# Antibody Fv variants against a carboxymuconolactone decarboxylase-like domain

The target is a carboxymuconolactone decarboxylase-like domain-containing protein from the Terrabacteria group.

Target sequence: MTDRTPADAIRDRYRTTLGTVPQGVEDRLQLAGHLGRLPTEEALAALRHIVLTDNPLGPRIQQLVHFGQLLALNHPTPARIHARGALHTGATFTDLIGVTETALITAGVPAYALGTEIVAELVAAERT

Starting Fv, with heavy (HC) and light (LC) chains each numbered sequentially: VH: QITLKESGPTLVKPTQTLTLTCTVSGFSYHFPFDHWIRQPPGKALEWLGVIFPTGTTEYNAAFMSRLTITKDNSKNQVVLTMNNMDPVDTATYYCARGNPRIPYLLYWGQGTLVTVSS VL: DIQMTQSPSSLSASVGDRVTITCKASQDINNRLAWYQQKPGKAPKLLIYDATTRNTGVPDRFSGSGYGTDFTFTISSLQPEDIATYFCQQAYDLVWTFGQGTKLEIK

The predicted pose of the binder on its target:
Amino acid sequence: MTDRTPADAIRDRYRTTLGTVPQGVEDRLQLAGHLGRLPTEEALAALRHIVLTDNPLGPRIQQLVHFGQLLALNHPTPARIHARGALHTGATFTDLIGVTETALITAGVPAYALGTEIVAELVAAERT
Amino acid sequence: QITLKESGPTLVKPTQTLTLTCTVSGFSYHFPFDHWIRQPPGKALEWLGVIFPTGTTEYNAAFMSRLTITKDNSKNQVVLTMNNMDPVDTATYYCARGNPRIPYLLYWGQGTLVTVSS
Amino acid sequence: DIQMTQSPSSLSASVGDRVTITCKASQDINNRLAWYQQKPGKAPKLLIYDATTRNTGVPDRFSGSGYGTDFTFTISSLQPEDIATYFCQQAYDLVWTFGQGTKLEIK
């Protein structure tokens, strides 16, 4: 039978925004379903919706904030995702460099080096 | 290499809705920032708004109550819709494109004169 | 809105002359300023962006300078094909605005 669960609604949201359900999200949803803890995952999905789509900063500024935070936390893969997301919402390469320089003050040379590496990659991809 | 061309009616009556289409050919598949600008005869350029790759828009506040910019990626088109036209809206209308490296009005269409009169 | 005050409104010069046009912003816009050339009946063409950077293919006789509120556009040696109206434009805030233009003529 087609038994739609609350977890299926959450999976649909990820498919809509990302084109897939990341394996870490799938593993978490399966565990929550098995242990009767899906209410926590439903609450998280509602919170993510508010924070990520109804944010007063708007998409461009929110993506730039994400980029800077992830540089400071030294998370290279998500930092690349959010740098690219910033460009898709109207940020410029100069905006990304400004965030990278701000991260130097907050988190030092490693954050700055990561940010300049990411921006250089994106500039090179735009070369034509 | 890249070419932008505006198309649509050249004469519109007061109160009618104007729809202009910007068709882009020779397009580089970077992060395009697509703008609409107008120039009343003998006057300064007026920026109307921009649409980003995600479909997010920013509008000149003076026009935002009657202005919509949309895009159709399958046709490489950017569309301006402007409601409730008035004779003071008579102008040459341009589309233009920028990108994250040069976020200014880098490539311009030829422009189309739209006259608003009864 | 940020007002862009451009001067002079018109200018007449001879081939070979140094031509200077100024643009003043009503508030600090950092370097977020562009210069455009518009020949009669044509769309504007971007010459200078970020106050000082020449766009690809723009001859080096065209230059820009300034930061903050006071900006200058210079043609080091005027050529016959430089007859046009020149506009400055700020890209600092949400509403982009243009100067009223400087019409350049050859004597």

Every structure and binding outcome here is a computed prediction, not a measurement.

## Contacts along target R84 to F93

Candidate 1 is HC T54->H/P103->Q. HC T54 rests against target H88 and hydrogen-bonds twice to its backbone, while HC P103 touches target T92. The pair lowers predicted affinity relative to the starting design, which remains the incumbent. No reliable pose emerges, so the loss cannot be traced to either swap.

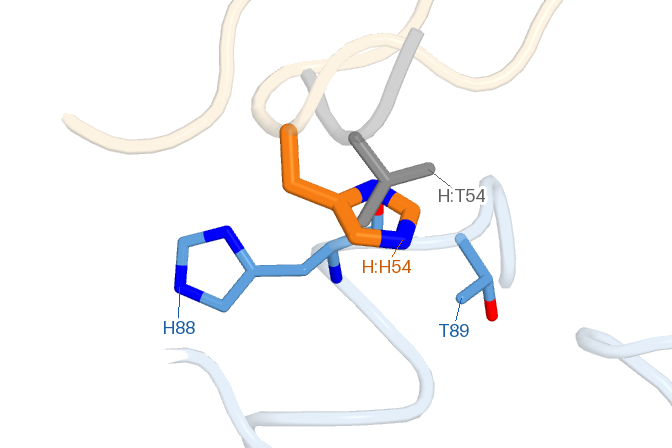
HC T54->H beside target H88 and T89, with the old side chain gray, the new one orange and target residues blue. These views use one predicted model apiece and draw its polar contacts as dashes; the text goes by what most predictions agree on, which may be fewer bonds.

Candidate 2 is HC F31->H/P103->Y. HC F31 covers target R84, L87 and H88, and HC P103 meets target T92. Predicted binding verdict: much worsened. The pose is uncertain. Histidine may be too polar for target L87, or tyrosine too bulky to replace the proline.

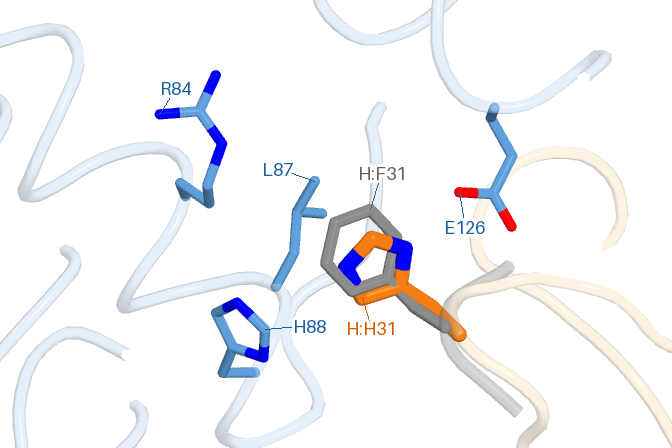
HC F31->H near target R84, L87, H88 and E126.

Candidate 3 is HC F33->S/P100->S. HC F33 lies on target G90; HC P100 nestles among target L87, T92 and F93, sharing a backbone hydrogen bond with the last. Carrying both serines, the binder is predicted to bind far worse than the incumbent. It cannot be placed reliably, but two small polar residues plausibly give up too much nonpolar packing.

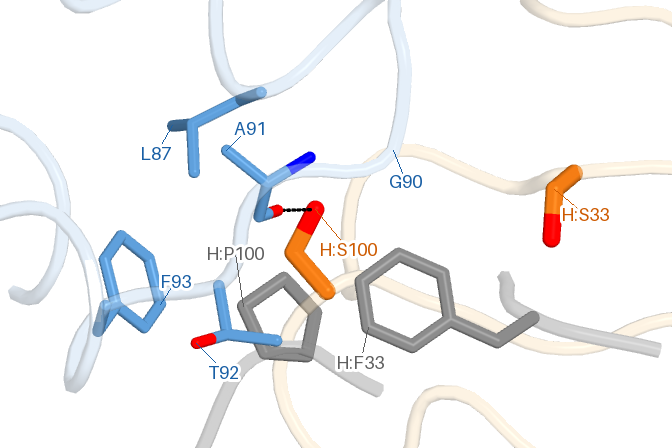
HC F33->S/P100->S with target L87, G90, T92 and F93.

Candidate 4, HC H30->T/P100->A, changes the same proline along with a histidine that leans on target E126. This mutant is expected to bind less avidly than the incumbent. Its contacts are unresolved, though alanine would offer less packing surface and less loop rigidity than proline.

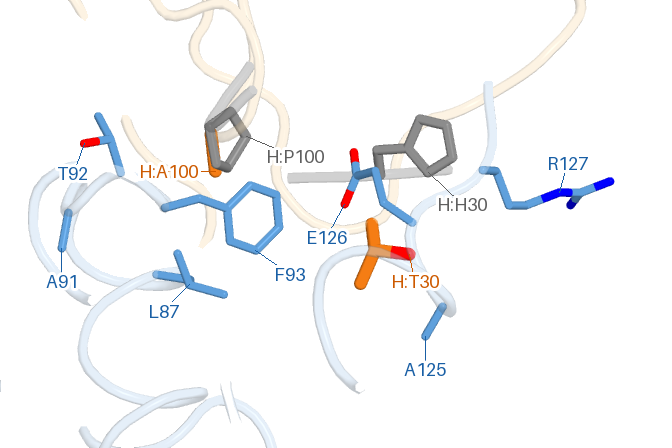
HC H30->T/P100->A with target L87, T92, F93 and E126.

Candidate 5 is HC F52->L/P53->Q, in CDR-H2. HC F52 spans target T89 and G90, and HC P53 touches target H88. Together the swaps sharply lower predicted affinity. No dependable pose results; losing a flat ring and a backbone-restraining proline may change both the surface and the shape of the loop.

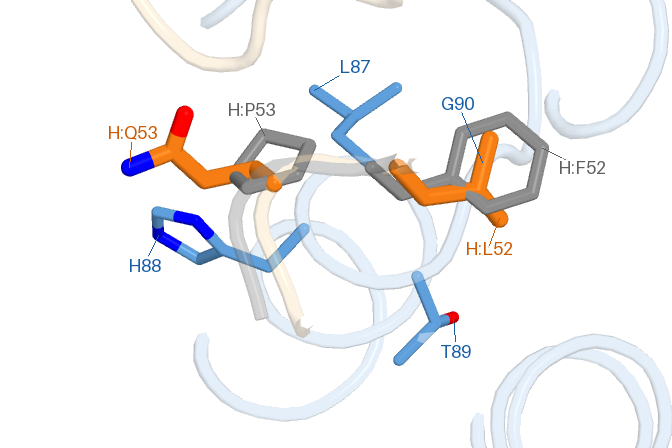
HC F52->L/P53->Q laid onto the earlier design's pose, beside target H88, T89 and G90.

Candidate 6 is HC F31->Y/T54->I. It replaces the ring over target R84, L87 and H88, and the threonine bonded to the target H88 backbone. Predicted binding verdict: improved, so both swaps enter the incumbent. HC Y31 contacts target L87 and H88. HC I54 gives up the side-chain hydrogen bond, keeps the backbone one, and touches target T16, H88 and T89. Broader packing may outweigh the lost bond, although neither swap is tested alone.

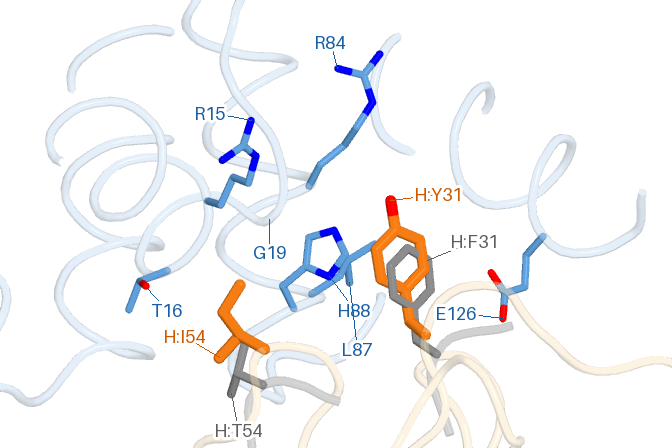
HC F31->Y/T54->I with target T16, R84, L87 and H88.

## The contact loops and their rim

Candidate 7 is HC Y29->K/F52->Q. HC Y29 sits against target E126, and HC F52 against target T89 and G90. Carrying this pair, the binder is predicted to bind about like the incumbent, which stays. HC K29 only grazes target T128, and HC I54 loses target T16, but HC Q52 keeps both of the ring's partners. An aromatic residue therefore seems optional at HC 52.

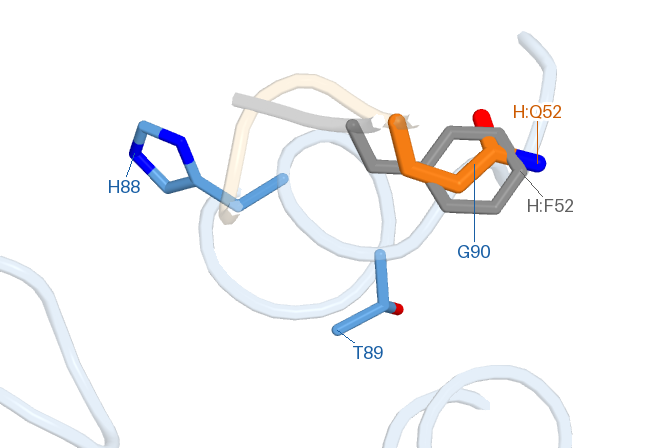
HC F52->Q beside target H88, T89 and G90.

Candidate 8 is HC Y31->S/R101->Y. HC Y31 covers target L87 and H88, while HC R101 lies along target F93. The mutant is expected to bind far less avidly than the incumbent. Without a trustworthy pose, the reason is tentative: serine may leave the tyrosine's patch uncovered, or a rigid ring may fit poorly where a flexible arginine lay.

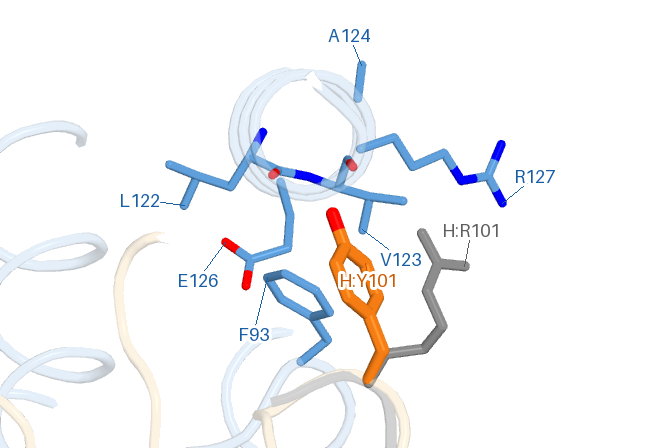
HC R101->Y laid onto the earlier design's pose, near target F93, V123 and E126.

Candidate 9 is LC L94->Y, at a CDR-L3 position with no persistent target contact. The swap raises predicted affinity and is carried forward. LC Y94 makes no lasting contact either, so the contacts do not explain the gain.

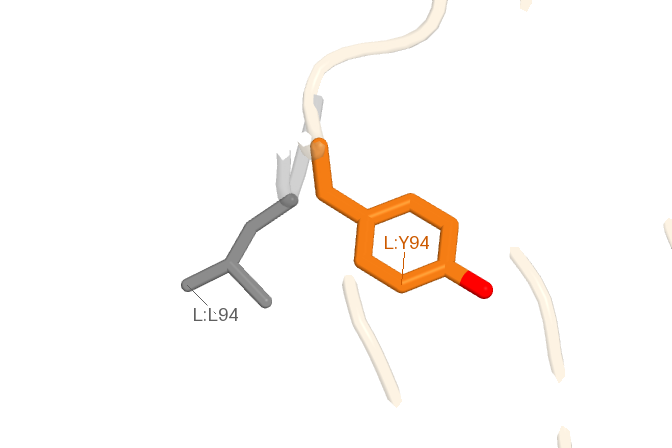
LC L94->Y, with no target residue close enough to draw.

Candidate 10 is HC S28->N, in CDR-H1, where the serine has no consistent target partner. Predicted binding verdict: essentially steady, and the serine stays. Asparagine finds no partner either. A backbone hydrogen bond from HC H30 to target E126 disappears, apparently at little cost.

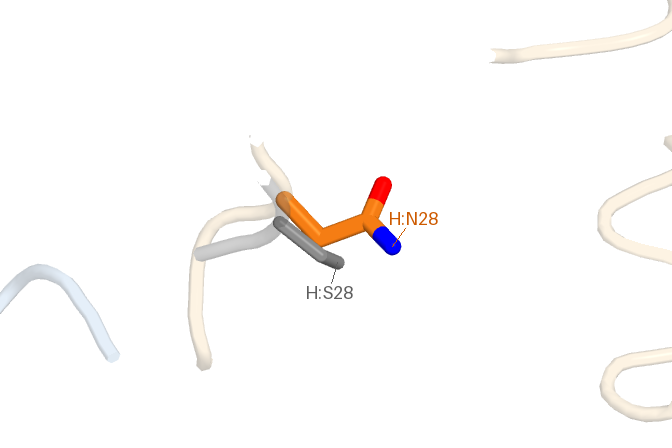
HC S28->N, with no target residue within drawing range.

Candidate 11 is HC F52->L alone, replacing the ring over target T89 and G90. Carrying leucine, the binder is predicted to bind worse than the incumbent, and the swap is dropped. HC L52 touches target G90 but loses target T89. Since glutamine reaches both and is tolerated in candidate 7, reach may matter more here than hydrophobicity.

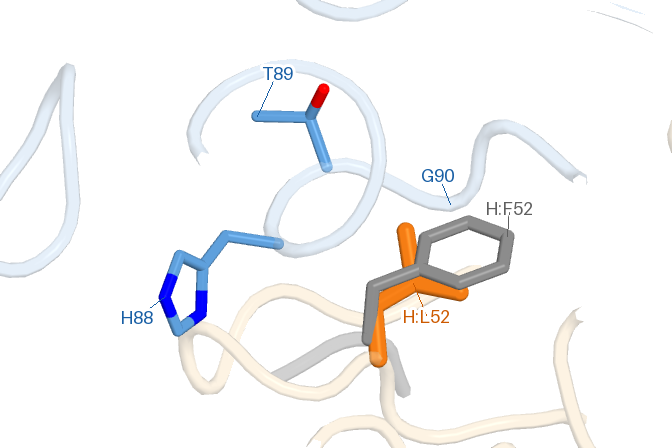
HC F52->L beside target H88, T89 and G90.

Candidate 12 is HC N99->T, at a CDR-H3 residue with no stable hold on the target. The mutant is expected to bind more avidly than the incumbent and takes its place. HC T99 merely brushes target E126, and the larger changes appear in CDR-H1. HC S28 gains a backbone-to-backbone hydrogen bond with target T128, HC Y29 meets target R127, and the bond between HC H30 and target E126 becomes backbone-to-backbone. The branched threonine may act indirectly, helping the neighboring loop align with the end of the target chain.

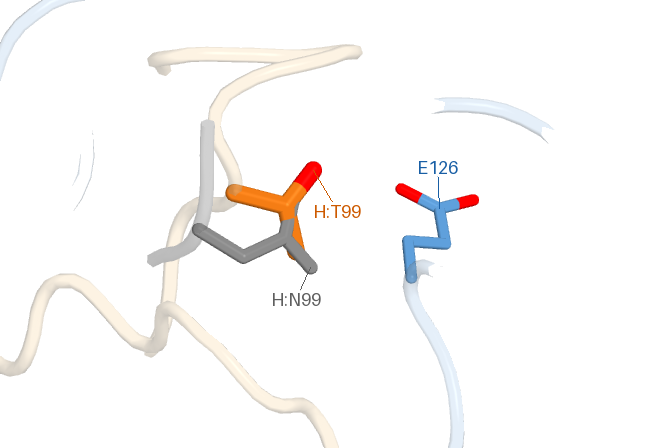
HC N99->T near target E126.

## CDR-H3 against target F93

Candidate 13 is HC P100->I. The proline fits among target L87, T92 and F93 and hydrogen-bonds to the target F93 backbone. This swap greatly lowers predicted affinity. The model offers no reliable placement, but nonpolar character alone appears insufficient: the site probably favors proline's compact ring and constrained backbone.

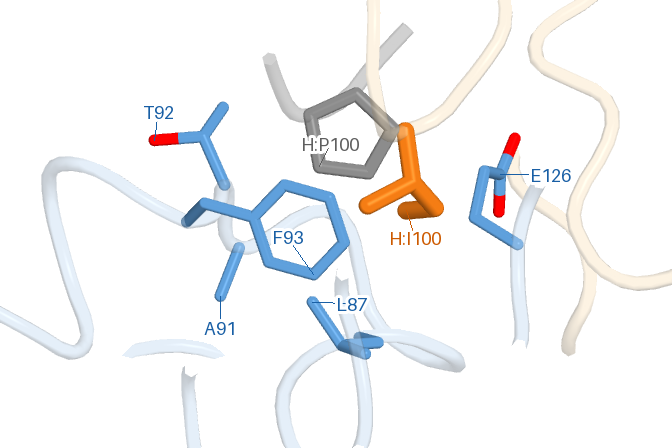
HC P100->I with target L87, T92, F93 and E126.

Candidate 14 is HC P100->A/R101->L. Besides that proline, it replaces an arginine that now both touches target F93 and forms a salt bridge with target E126. Predicted binding verdict: worsened. HC A100 keeps its packing and backbone bond with target F93 but loses target L87 and T92. HC L101 contacts target F93 and V123 without the salt bridge, and HC Y31 loses a contact with target R84 present in the incumbent. Lost packing and lost charge pairing could both contribute.

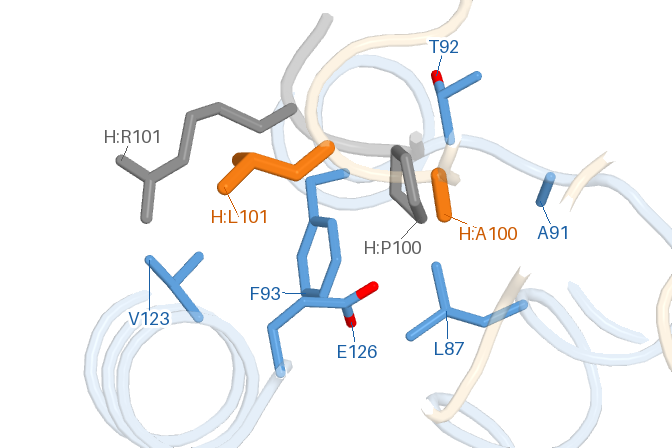
HC P100->A/R101->L with target L87, T92, F93, V123 and E126.

Candidate 15, HC P100->W, puts an indole in the proline's place among target L87, T92 and F93. Carrying tryptophan, the binder is predicted to bind far worse than the incumbent. No convincing pose is found, and the side chain is probably too large for this recess.

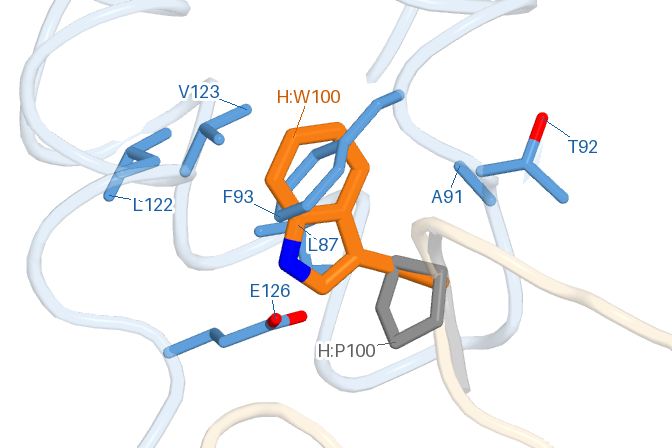
HC P100->W laid onto the earlier design's pose, near target L87, T92, F93 and L122.

Candidate 16 is HC P100->A alone, again changing the residue that meets target L87, T92 and F93. The mutant is expected to bind less avidly than the incumbent, so proline stays. Alanine retains only the packing and backbone bond with target F93, and HC Y31 again loses target R84. Removing the proline is thus enough for a predicted loss, leaving the arginine's share in candidate 14 unsettled. Alanine probably fits the site but underfills it.

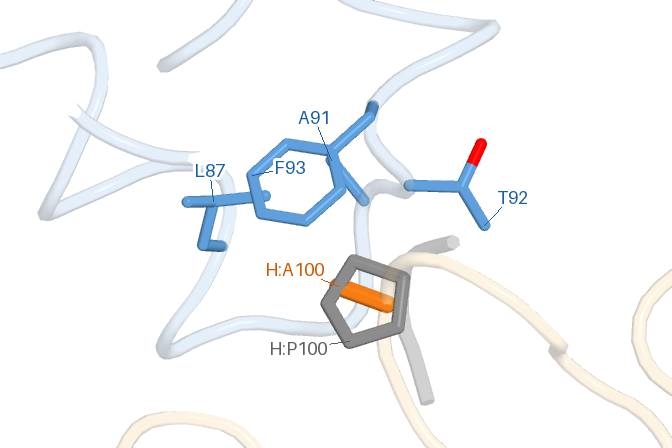
HC P100->A with target L87, A91, T92 and F93.

## The whole interface

The best design is candidate 12, which carries HC F31->Y/T54->I/N99->T and LC L94->Y. It is predicted to bind far better than the start, and its interface is modelled with confidence.

Final sequences: VH: QITLKESGPTLVKPTQTLTLTCTVSGFSYHYPFDHWIRQPPGKALEWLGVIFPIGTTEYNAAFMSRLTITKDNSKNQVVLTMNNMDPVDTATYYCARGTPRIPYLLYWGQGTLVTVSS VL: DIQMTQSPSSLSASVGDRVTITCKASQDINNRLAWYQQKPGKAPKLLIYDATTRNTGVPDRFSGSGYGTDFTFTISSLQPEDIATYFCQQAYDYVWTFGQGTKLEIK

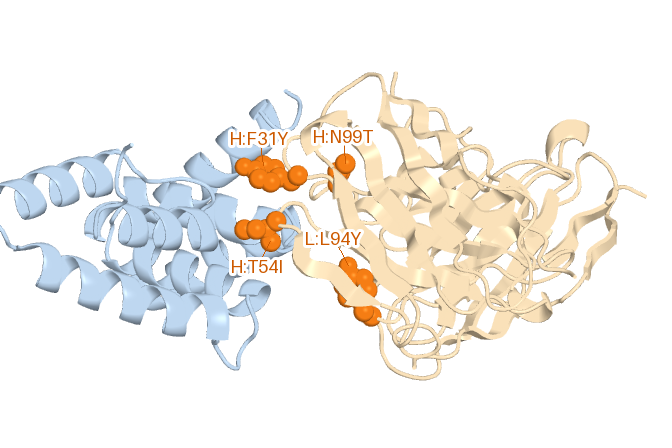
The final complex, with the target pale blue, the binder pale orange and side chains that differ from the start as orange spheres.

The predictions most clearly favor proline at HC 100, filling the space among target L87, T92 and F93. Alanine is predicted to weaken binding there, and isoleucine or tryptophan to weaken it greatly. Beside it, the favored design keeps HC R101 against target F93 and E126, and HC P103 on target T92, though neither is tested alone.

Along target R84 to G90, the predictions favor broad side-chain coverage: a large aromatic at HC 31, isoleucine at HC 54 with its backbone bond to target H88, and a residue at HC 52 that reaches both target T89 and G90, as leucine does not. HC F33 and P53 complete this surface. Apart from leucine at HC 52, these preferences rest on paired swaps.

At target E126 to T128, the favored arrangement is backbone pairing with HC S28 and H30, which accompanies threonine at HC 99. Tyrosine at LC 94 is also favored, for reasons the contacts do not reveal. The changes to avoid, by these predictions, are replacing the interface prolines and trimming the aromatics at HC 31 and 33 to smaller polar residues.